# A nanobody on the surface of a cupin barrel

The surface that this nanobody covered on its target, a Cupin 2 conserved barrel domain protein, was built from β-strands and neighbouring loops. Isoleucine and phenylalanine side chains lay there among glutamates and lysines, mixing nonpolar patches with charge.

Target sequence: MNIFDLRDLSENEEIIKILAENENIKIEKIISTGQITDWQVSEKNEFVILIQGEAEIEFFEKKNLKKNEKIIENKSRTKNKKLKLLKGDTVLINRMEKHRVSYTSKSPCCIWVCIFFD

Starting nanobody: AVQLQASGGGFVQPGGSLRLSCAASGFSVQSYAMGWFRQAPGKEREFVSAISWWGGKTYYADSVKGRFTISRDNSKNTVYLQMNSLRAEDTATYYCARFVRSVLISDFSPSAVDVWGQGTQVTVSS

All structures and changes in binding described here were computed, not measured. Residues are numbered sequentially along each chain, not by an antibody scheme. Each round made one or two swaps in the working design, the best binder up to that point, and was judged against it.

## CDR2 and the patch around target K26 and F116

Predicted affinity for the target was reduced after W53V. The binder's W53 had rested against target K26 and F116, with a backbone hydrogen bond to K26. With valine, no reliable binding pose emerged. A short, branched side chain probably could not cover the surface that the broad indole ring had.

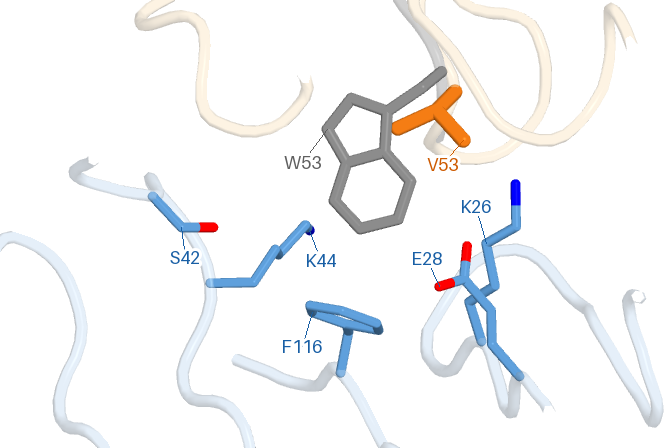
W53V, with the old side chain in gray, the new one in orange, and target residues including K26, K44 and F116 in blue. Throughout, dashed lines are the polar contacts of just the one model drawn; the text goes by what most predictions agree on, which may be fewer bonds.

Weaker binding was computed for W54S. This neighbouring tryptophan had lain against target N24, I25, K26, K44 and F116, and the serine variant could not be placed with confidence. Lysine offers an aromatic ring both a hydrocarbon stem and a positive charge to lie against, an arrangement that serine presumably could not exploit. Both tryptophans stayed.

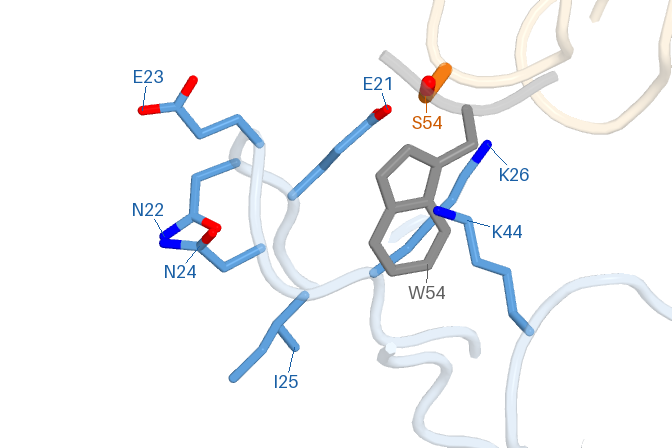
W54S laid onto the earlier design's pose, near target N24, I25, K26 and K44.

## CDR3 and CDR1 beside the tryptophans

Introduced into CDR3, S102Y improved the predicted affinity. Serine had touched target Q40 and V41; tyrosine kept Q40, gave up V41 and reached S42 and F116. Its ring probably extended the aromatic cluster that the binder's tryptophans formed around F116. S102Y entered the working design.

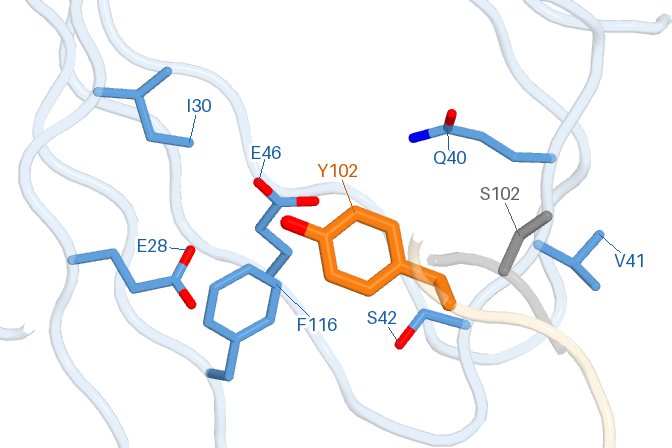
S102Y among target residues including Q40, V41, S42 and F116.

The binder with Q30S roughly matched the working design in predicted binding. In CDR1, glutamine had leaned on target I18 and made a backbone hydrogen bond to K26, whereas serine only grazed them. Those contacts apparently contributed little, but the swap brought no clear gain and was not kept.

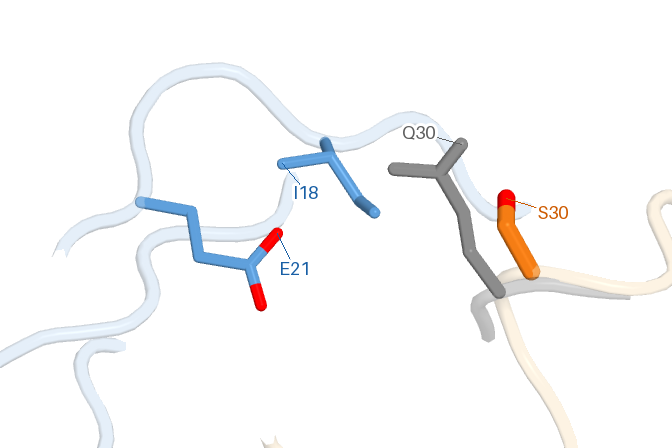
Q30S beside target I18 and E21.

## The aromatic cluster and the target's lysines

Modelled affinity fell sharply after W54D. The indole's contacts with target N24 through K26, K44 and F116 gave way to an uncertain pose. Aspartate might seem a natural partner for the lysines, but it offers little nonpolar surface, and target E23 and E43 were also nearby. Lost packing, perhaps compounded by repulsion, was the likely cause.

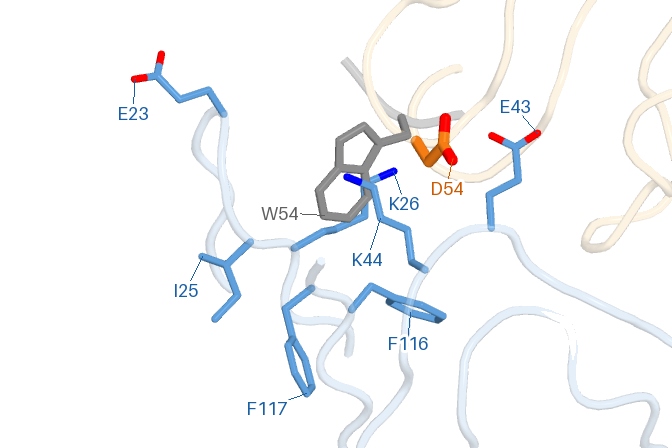
W54D with target E23, K26, E43, K44 and F116.

Much weaker binding was computed for W54K/Y102S. The pair removed the tryptophan that lay against target K26, K44 and F116 along with the tyrosine that met Q40, S42 and F116, and no dependable pose remained. Stripping two rings from the cluster plausibly explained the loss, although the lysine's own share could not be separated.

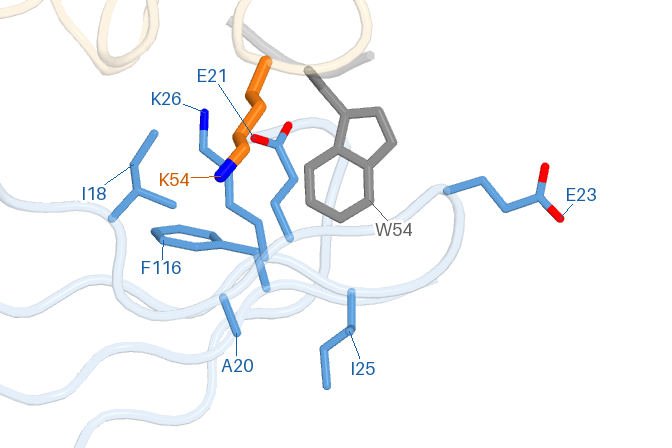
W54K laid onto the earlier design's pose, near target E21, I25, K26 and F116.

Placed in the binder, W53N compromised the predicted affinity. Asparagine preserved the backbone hydrogen bond to target K26 but lost the tryptophan's packing against K26, K44 and F116. Hydrogen bonds appeared elsewhere: binder Y102 bonded to target E46, and backbone bonds joined binder G55 to target E21 and binder I105 to target E43. They did not compensate, which suggested, as valine had, that position 53 depended on its ring. The working design still carried S102Y alone.

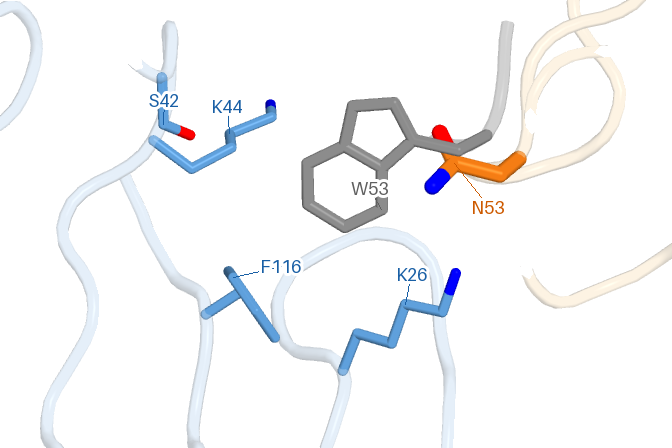
W53N facing target K26, S42, K44 and F116.

## Target E13 and the strands bearing I16, I18 and E28

The binder with R98G fell far short of the working design in predicted binding. R98, at the base of CDR3, had formed a salt bridge with E13 in a target loop. With glycine, the nanobody had no well-defined position on the target. The swap removed the charge pair and may also have loosened CDR3.

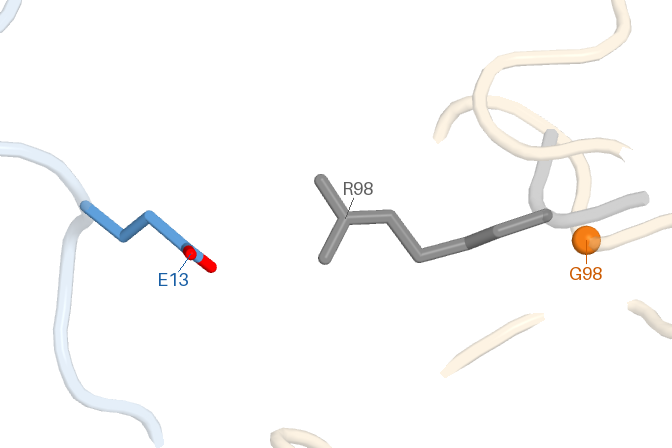
R98G opposite target E13.

Predicted affinity improved after S31V. In CDR1, serine had contacted only target I16, while valine lay against both I16 and I18. The backbone hydrogen bond between binder Q30 and target K26 was lost, but matching a nonpolar side chain to the isoleucines seemed to outweigh it. S31V joined S102Y in the working design.

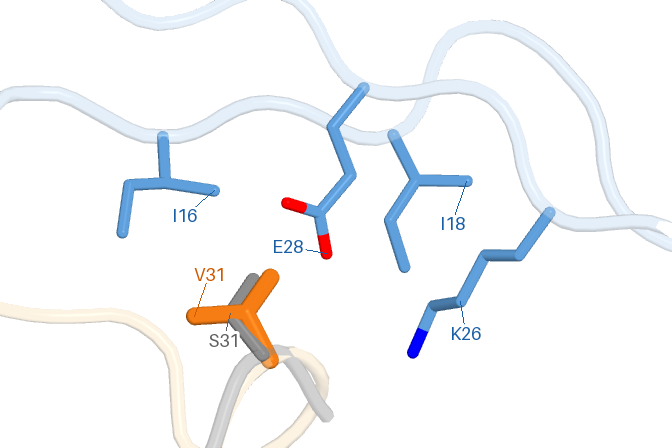
S31V with target I16, I18, K26 and E28.

For R98P, the computation gave much weaker binding. The arginine that bridged to target E13 was gone, and the pose became unreliable. Proline restricts a backbone whereas glycine frees it, so their similar outcomes pointed to the missing arginine side chain as the common cause.

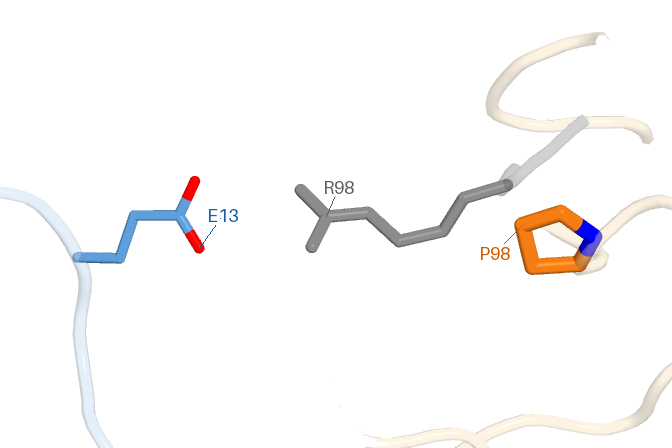
R98P beside target E13.

Introduced into CDR3, R101E severely compromised the expected affinity. Arginine had done two jobs, lying against target I16 and forming a salt bridge with E28. The variant could not be positioned with any certainty, probably because glutamate set one negative charge against another. Both arginines were retained.

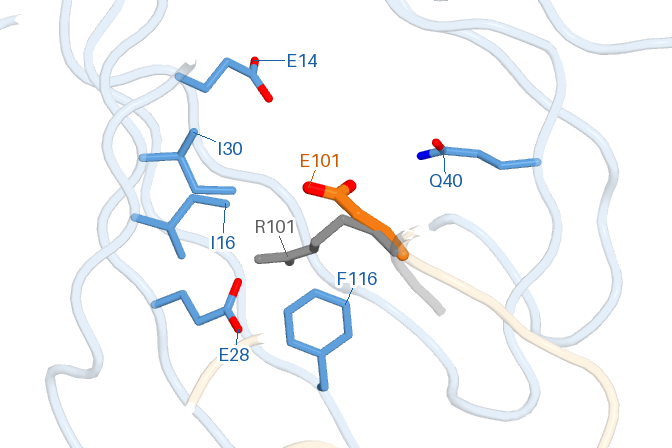
R101E laid onto the earlier design's pose, near target E14, I16 and E28.

## The rim at target I18 and the loop from Q40 to K44

The binder with Q30M/I105P was predicted to outbind the working design. Q30 had rested on target I18, whereas methionine only brushed I18 and K26. In CDR3, I105 had made a backbone hydrogen bond to target E43, which proline scarcely touched. These lighter contacts did not explain the gain. Proline may have stiffened the loop in a useful shape, but neither swap was tested alone, and both were carried forward.

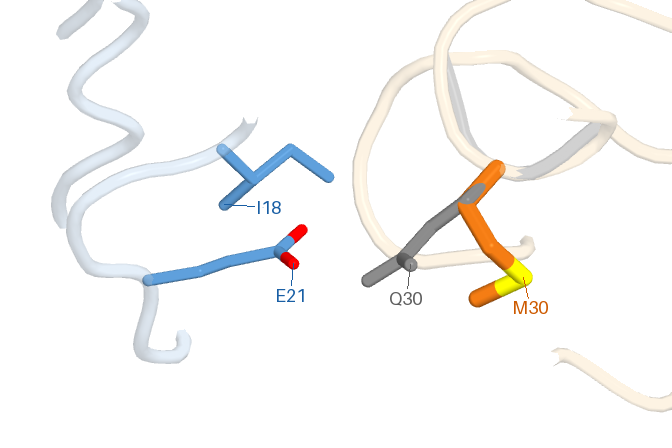
Q30M near target I18 and E21.

Computed affinity was reduced after Y102T. In the working design, tyrosine had lain against target S42 and F116; threonine contacted Q40 instead. Like the original serine, it offered a hydroxyl group without reaching F116, suggesting that the ring was what made tyrosine useful. Y102 stayed.

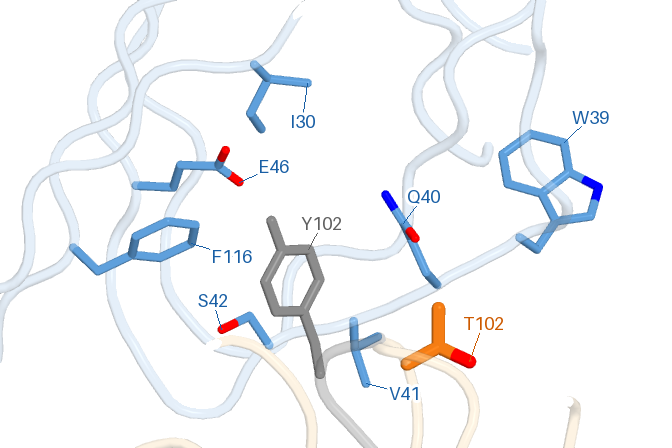
Y102T among target residues including Q40, S42 and F116.

## The base of CDR3

Far weaker binding was calculated for R98Y. The salt bridge to target E13 was no longer possible, and no trustworthy pose was found. A large side chain able to donate a hydrogen bond was apparently no substitute for a positive charge.

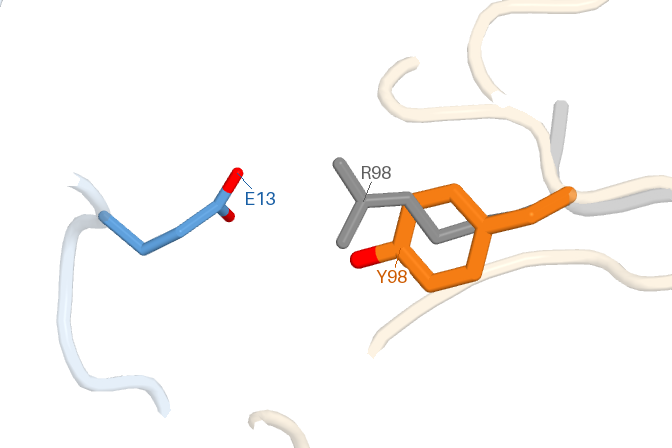
R98Y laid onto the earlier design's pose, beside target E13.

At the same position, R98H gave a compromised affinity in the prediction. Where arginine had paired with target E13, histidine made no persistent contact with the target. It is shorter and mostly uncharged at neutral pH, which probably put the salt bridge out of reach. The contacts did not show why it cost less than glycine, proline or tyrosine. R98 was kept.

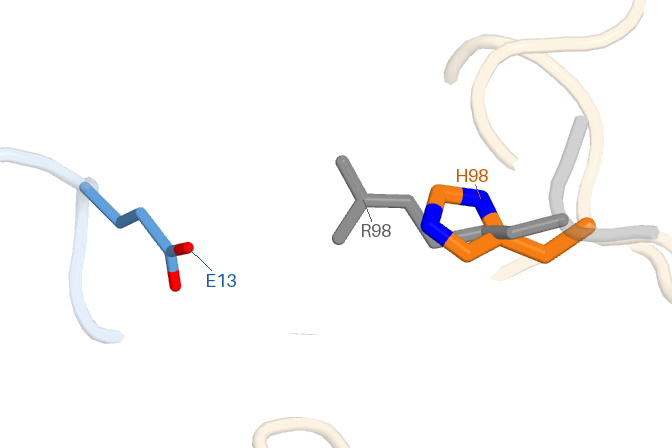
R98H opposite target E13.

## The interface as a whole

The best design of the series carried Q30M/S31V/S102Y/I105P. Its predicted binding was far better than that of the start, and its interface was modelled with confidence.

Final nanobody: AVQLQASGGGFVQPGGSLRLSCAASGFSVMVYAMGWFRQAPGKEREFVSAISWWGGKTYYADSVKGRFTISRDNSKNTVYLQMNSLRAEDTATYYCARFVRYVLPSDFSPSAVDVWGQGTQVTVSS

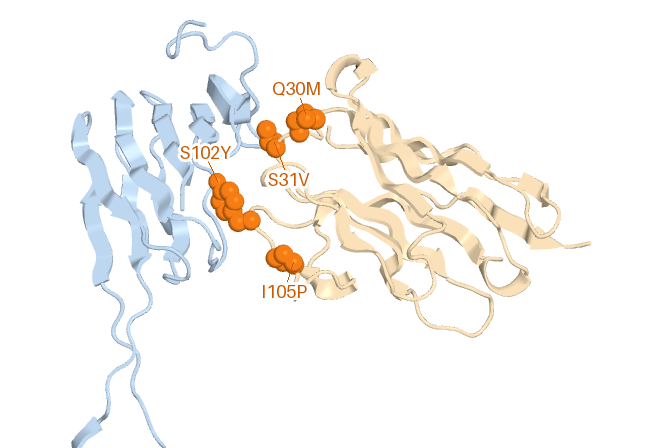
The final complex, with the target in pale blue, the binder in pale orange and the side chains that differ from the start as orange spheres.

The predictions favored large aromatic side chains around target F116: binder W53 and W54, which also covered K26 and K44, and Y102, which also met S42. They favored long, positively charged side chains opposite the target's glutamates, with binder R98 paired to E13 and R101 to E28. A small nonpolar residue, V31, suited target I16 and I18. Binder V2, Y32 and L104 also made contact but were never varied.

Position 30 was more tolerant, and methionine there was favored together with proline at 105, though only the pair was assessed. The changes to avoid, by these predictions, were smaller or charged replacements for the aromatic rings, any loss of arginine at 98, and a reversal of charge at 101.